The target is Protein U from Myxococcus xanthus.

Target sequence: ATATANLNVTANVGGACSIGSGAGGGTLNFGTYDPVVVNSALGVDLFGTGSLSVQCTLLSTAVITLGQGLYPAAGSTAAVPLRRMRNAASTDYLSYFLYMDVTRLIAWGNTSGTGLPFLGLGLPVPVQVYGTVPRGQNVPSGTYNDTVVATITF

Starting nanobody, numbered sequentially: QLQLVESGGGLVQAGGSLRLSCTASGSNDISGWFRQGPGKEREFVAVINKLQGLTYYVDSVKGRFTISRDNAKNTLYLQMNSLKSEDTAVYYCAAIARRNEAKIYWGKGTRVTVSS

Computed backbone of the complex, before any changes:
Amino acid sequence: ATATANLNVTANVGGACSIGSGAGGGTLNFGTYDPVVVNSALGVDLFGTGSLSVQCTLLSTAVITLGQGLYPAAGSTAAVPLRRMRNAASTDYLSYFLYMDVTRLIAWGNTSGTGLPFLGLGLPVPVQVYGTVPRGQNVPSGTYNDTVVATITF
Amino acid sequence: QLQLVESGGGLVQAGGSLRLSCTASGSNDISGWFRQGPGKEREFVAVINKLQGLTYYVDSVKGRFTISRDNAKNTLYLQMNSLKSEDTAVYYCAAIARRNEAKIYWGKGTRVTVSS
């Protein structure tokens, strides 16, 4: 003889996201800015690209925002950041911009309306950060740095 | 309200090709294709983020399927080549309209049947 019973098995899956470094270990390195010739007022802008690795639960939606950095210029806001890198040895600054699109037309801000929308696929997805250091900045030599906080809101 | 209308499904022999289209009623930055086969859960097939110019594919379709968009027509495409019987499913178009409350909009689906 045989006896049976049903077991009701349930689980809950909460939406979740993680954000971390992409290729390049979380660094956007513009390389060398030449204020005298290549990146002078009569020259060209300096471009760079950084990468983030983003993973969200399948079908979840999120927005990725970028902070104003450590050294924002006067008038900088979360929606319209005016980002600067600072000389490691002085109080000199090099202005730069971060964009969410490959054509560098849409600035990457720190509000929901100025961040990058994101759709979770359940696996890590590379996300590019497109950077520009405008030509024609008269700045002393040295290494210029900034730190920008990337935040994913879901 | 973003409305999505799929077309292009049908019956095709294994090894054949189909192109699916999805016309959106308005602009969107993220869109993609999902499918649900008989007795299976819905899975993502391909997603495109137009801002980043990046596309993503489930491993089973890489090299065979290509997602693209025509932004002037608000139309999303899925070119499906080298079709296999495992590709038989209802294919759904999806898109995100960004608002205070993020929401995924879905089409009604278009059926693709791959005969062996």

All structures and outcomes here are computed predictions, and real binding may differ.

The first design combines D29K, I96W, A102Y and I104M. Binder Asp29 grazes target Pro117, while Ile96, Ala102 and Ile104 meet target Thr61, with both isoleucines also reaching Leu119. The set is predicted to be severely damaging. No reliable pose emerges; two new aromatics may overcrowd the Thr61 area, but no single mutation can be blamed.

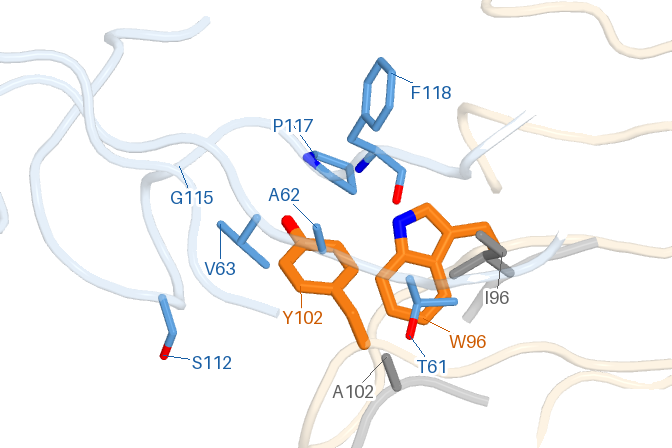
I96W and A102Y near target Thr61, Pro117 and Phe118, with old side chains gray, new ones orange and target residues blue. Each close-up shows one of several predicted models, with close polar atoms joined by dashes; the text counts only contacts that most of the models share.

Back on the starting sequence, Q52H is paired with I104W. Binder Gln52 hydrogen-bonds to the target backbone at Met100 and Gln128, and Ile104 rests against target Leu59, Thr61 and Leu119. This pair is expected to reduce affinity sharply. The binder cannot be placed with confidence, so contacts offer no explanation.

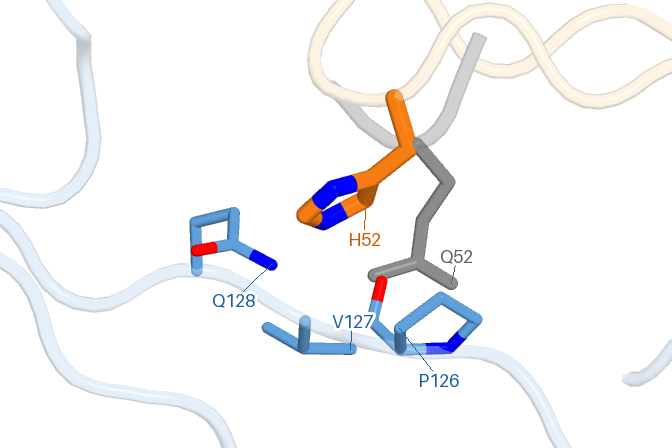
Q52H near target Pro126, Val127 and Gln128, with the old binder overlaid on the new pose.

Q52H next appears with L51F. Binder Leu51 touches target Met100, Asp101 and Leu116 and shares a backbone hydrogen bond with target Val102. The mutations are predicted to be damaging. His52 keeps the bonds to target Met100 and Gln128, and Phe51 reaches target Ile106 and Pro117, but the binder backbone loses its bonds to target Val102 and Tyr130. Fitting two rings may displace this loop.

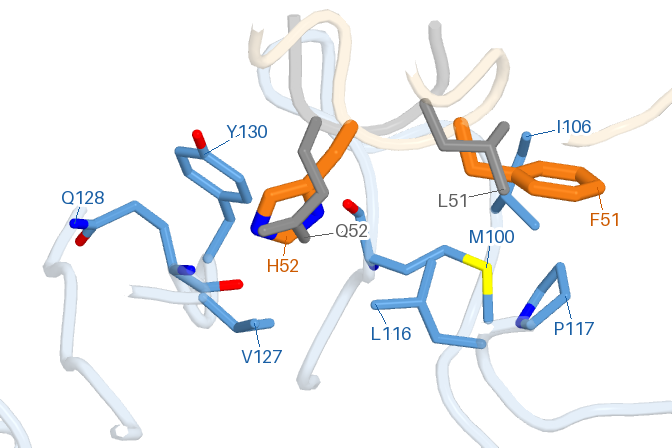
L51F and Q52H among target Met100, Ile106, Leu116 and Gln128.

V47M and N49F replace a valine touching target Leu121 and an asparagine that only brushes target Leu116 and Pro117. They are predicted to be tolerated, with no real gain, so the starting sequence remains the incumbent. Met47 adds target Leu119 and Phe49 meets target Phe118 and Leu121, while binder Ala102 leaves target Thr61. Gains and losses may cancel.

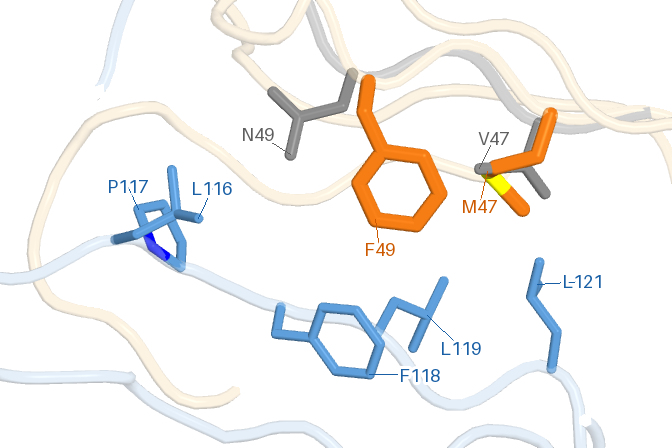
V47M and N49F beside target Phe118, Leu119 and Leu121.

The next design carries D29Y, I30W, L51V and A102V. Binder Ile30 lies across target Pro117, Phe118 and Leu119; Asp29, Leu51 and Ala102 sit by target Pro117, Met100 and Thr61, respectively. The combination is expected to enhance affinity and becomes the incumbent. Trp30 hydrogen-bonds to the backbone of target Pro117 and covers Phe118, Leu119 and Val125. Binder Tyr29 and Val102 both lean on that proline, although Val51 loses leucine's backbone bond. Better coverage of this hydrophobic strand is a plausible cause, but the four mutations share the credit.

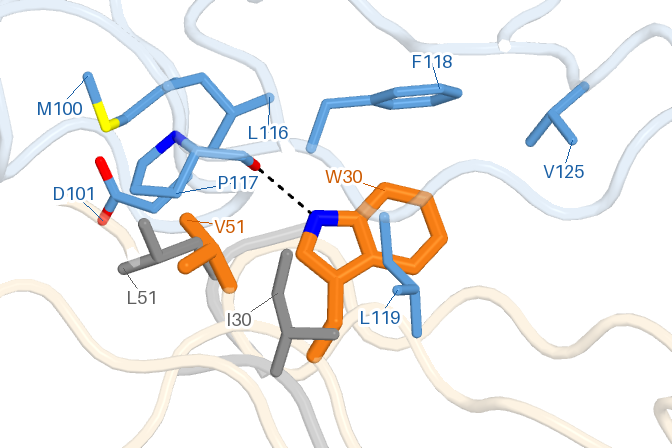
I30W and L51V with target Met100, Pro117, Phe118 and Val125.

On this background come Y29E, V51L, L54E and Y56W. Binder Tyr29 touches target Pro117, Val51 the Met100 patch and Leu54 target Gln128, while Tyr56 contacts target Leu121 and Val125 and hydrogen-bonds to the Pro126 backbone. Predicted affinity is essentially unchanged, and the incumbent stays. Leu51 restores the bond to target Val102, but Glu54 has no stable partner and Trp56 loses target Pro126, suggesting an even trade.

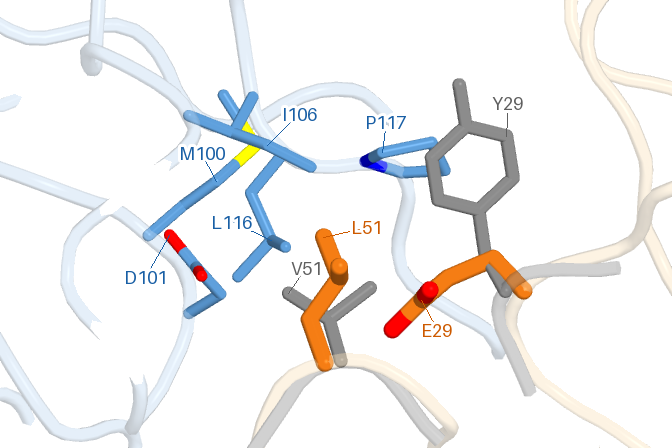
V51L and Y29E near target Met100, Asp101 and Pro117.

V51W and Y56W put tryptophans in place of the valine by target Met100 and the tyrosine bonded to target Pro126. Together they are expected to reduce affinity. Trp51 gains target Ile106 and the Val102 backbone bond, whereas Trp56 loses target Leu121 and the Pro126 bond. The missing tyrosine hydroxyl may matter, though Y56W was just tolerated in other company, so bulk at 51 could contribute.

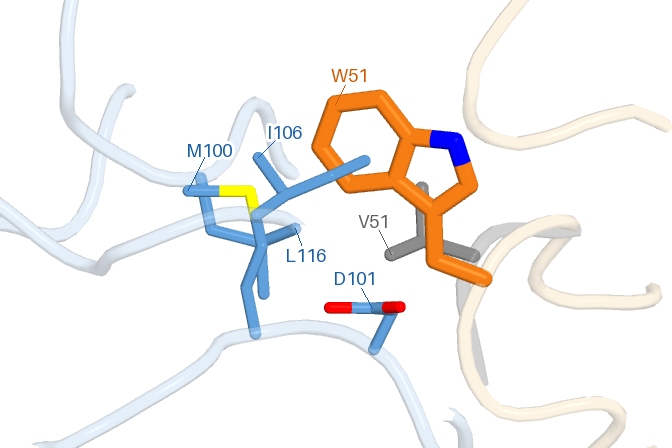
V51W against target Met100, Asp101, Ile106 and Leu116.

Q52E and L54T alter two binder residues resting on target Gln128, with Gln52 also bonding to the target backbone. The prediction is that they are damaging. Glu52 bonds to target Tyr130 but loses both backbone partners, and Thr54 makes no lasting contact. A likely reason is that glutamine's amide can donate hydrogen bonds to backbone carbonyls, which a carboxylate cannot.

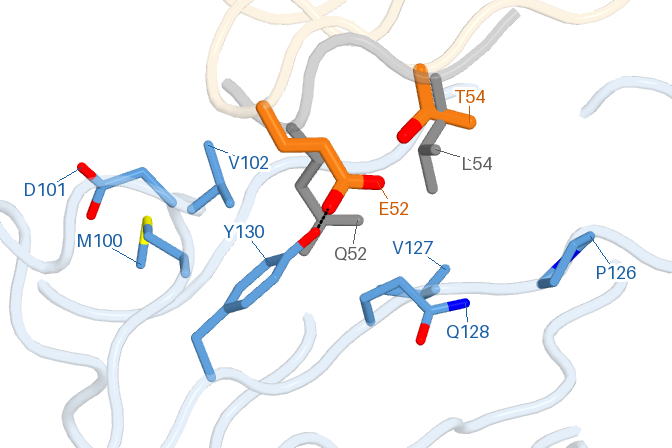
Q52E and L54T near target Met100, Gln128 and Tyr130.

V51R and I104L change the valine on target Met100, Asp101 and Leu116 and the isoleucine on target Leu59, Thr61 and Leu119. This design is predicted to be advantageous, and both mutations carry forward. Arg51 lies against target Asp101 and Ile106 and makes the backbone bond to target Val102; Leu104 keeps only target Leu59. Leucine and tryptophan at 51 make that bond too, so the distinguishing feature may be positive charge near the aspartate, although neither mutation is tested alone.

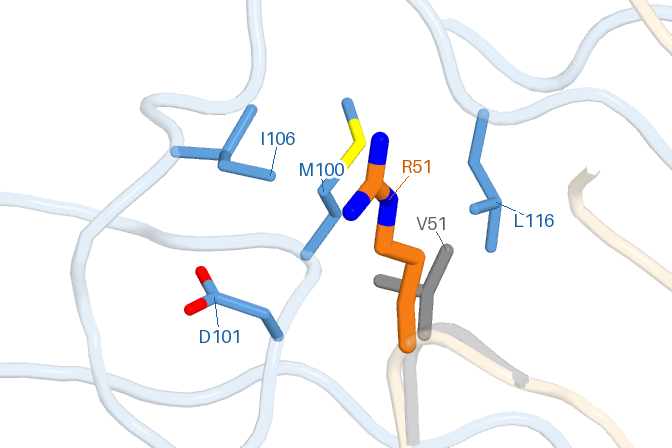
V51R beside target Met100, Asp101 and Ile106.

Next are V47F and K103N, where binder Val47 contacts target Leu121 and Lys103 skims target Thr61. They are expected to reduce affinity slightly. Phe47 adds target Leu119 while binder Trp30 loses it, and Asn103 has no steady partner. The two aromatics may be competing for the same leucine.

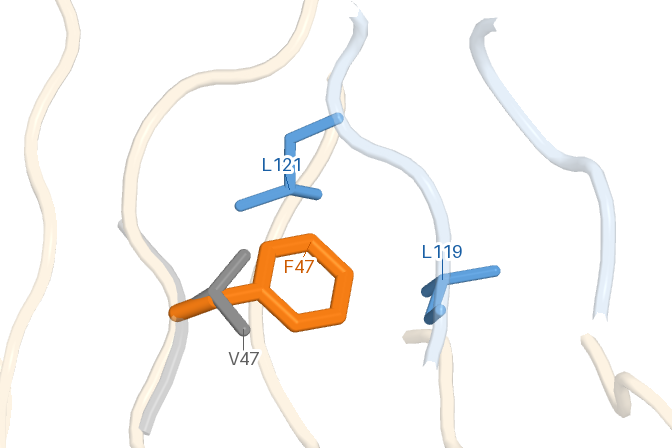
V47F next to target Leu119 and Leu121.

W30L and L104S replace the tryptophan bonded to target Pro117 and the leucine on target Leu59. A large loss of affinity is predicted. Leu30 still touches target Phe118 and Leu119 but gives up the hydrogen bond and Val125, while Ser104 only grazes target Thr61. Shrinking both side chains probably uncovers hydrophobic surface in separate places.

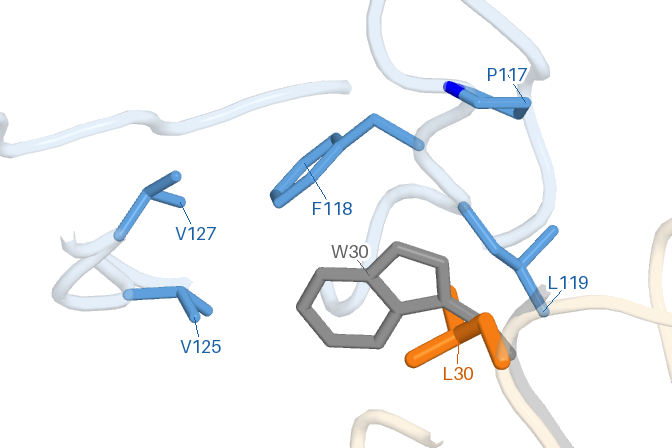
W30L over target Pro117, Phe118, Leu119 and Val125.

W30L is then combined with I96L; both original residues lie along target Pro117, Phe118 and Leu119. This pairing is predicted to be damaging. Leu96 keeps those contacts and adds target Thr61, but Leu30 holds only Leu119, and binder Arg98 loses its bond to target Gly113. Removing the indole looks the likelier cause.

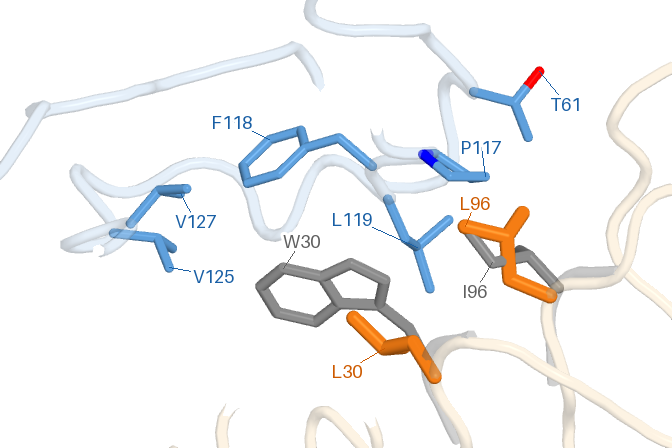
I96L and W30L with target Thr61, Pro117, Phe118 and Leu119.

Another design joins W30L to R51V, exchanging the tryptophan on the target's Pro117 strand and the arginine by target Asp101. It is expected to reduce affinity. Leu30 again retains only target Leu119, Val51 lacks the backbone bond, and binder Tyr56 shifts its hydrogen bond from target Pro126 to Pro124. Every design with Leu30 falls behind, suggesting that tryptophan's reach and ring NH both matter.

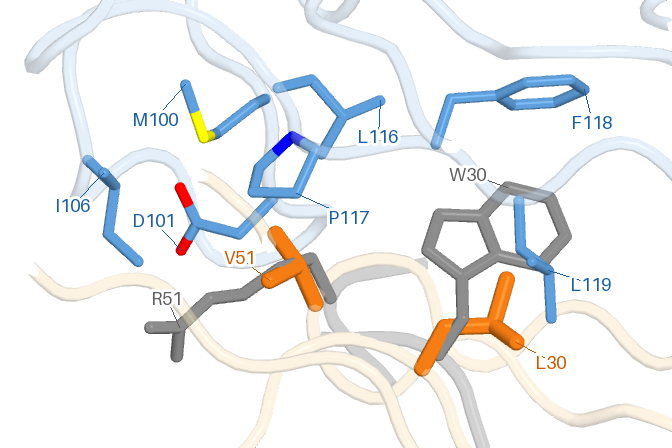
R51V and W30L near target Asp101, Ile106, Pro117 and Leu119.

I96L is also tried with A97V. Binder Ile96 sits on target Pro117, Phe118 and Leu119, while Ala97 has no consistent target contact. The pair is predicted to be advantageous and becomes the incumbent. Leu96 adds target Thr61, and binder Leu104 picks up target Leu119. Leucine's branching may fit better here, but Val97, which still has no steady contact, could help indirectly by shaping the loop.

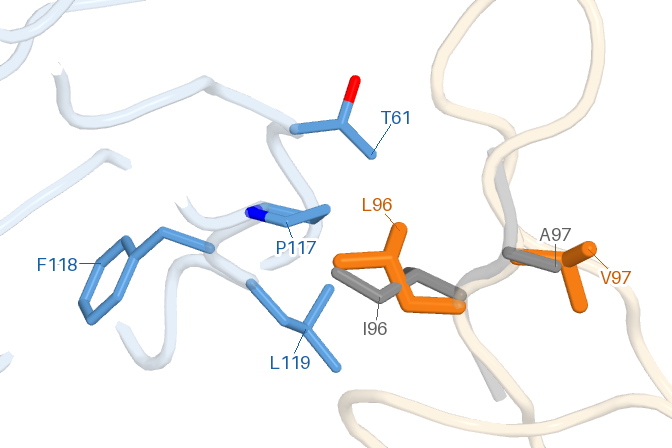
I96L and A97V by target Thr61, Pro117, Phe118 and Leu119.

That design is the best overall. Its mutations, D29Y, I30W, L51R, I96L, A97V, A102V and I104L, are together expected to enhance affinity greatly over the start, and its interface is modelled with confidence.

Final sequence: QLQLVESGGGLVQAGGSLRLSCTASGSNYWSGWFRQGPGKEREFVAVINKRQGLTYYVDSVKGRFTISRDNAKNTLYLQMNSLKSEDTAVYYCAALVRRNEVKLYWGKGTRVTVSS

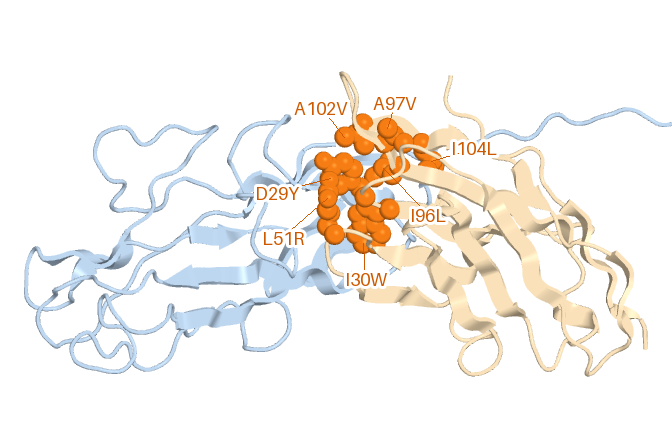
The final complex, with the target pale blue, the binder pale orange and side chains that differ from the start as orange spheres.

The predictions favor hydrophobic coverage of the target's Pro117, Phe118 and Leu119 strand: tryptophan at binder position 30, supported by Tyr29 and modest aliphatic side chains at 96, 102 and 104. Binder Phe34 and Trp106 cover target Leu59, while Phe44 and Val47 cover target Leu121. Around this core, they favor hydrogen-bond donors aimed at the target backbone, namely binder Gln52, Tyr56 and Arg98, along with Arg51 beside target Asp101.

They disfavor leucine at binder position 30, histidine or glutamate at 52, aromatics at 51 or jointly at 96 and 102, and tryptophan or serine at 104. Each of these warnings comes from combined mutations, with the case for keeping Trp30 the best supported.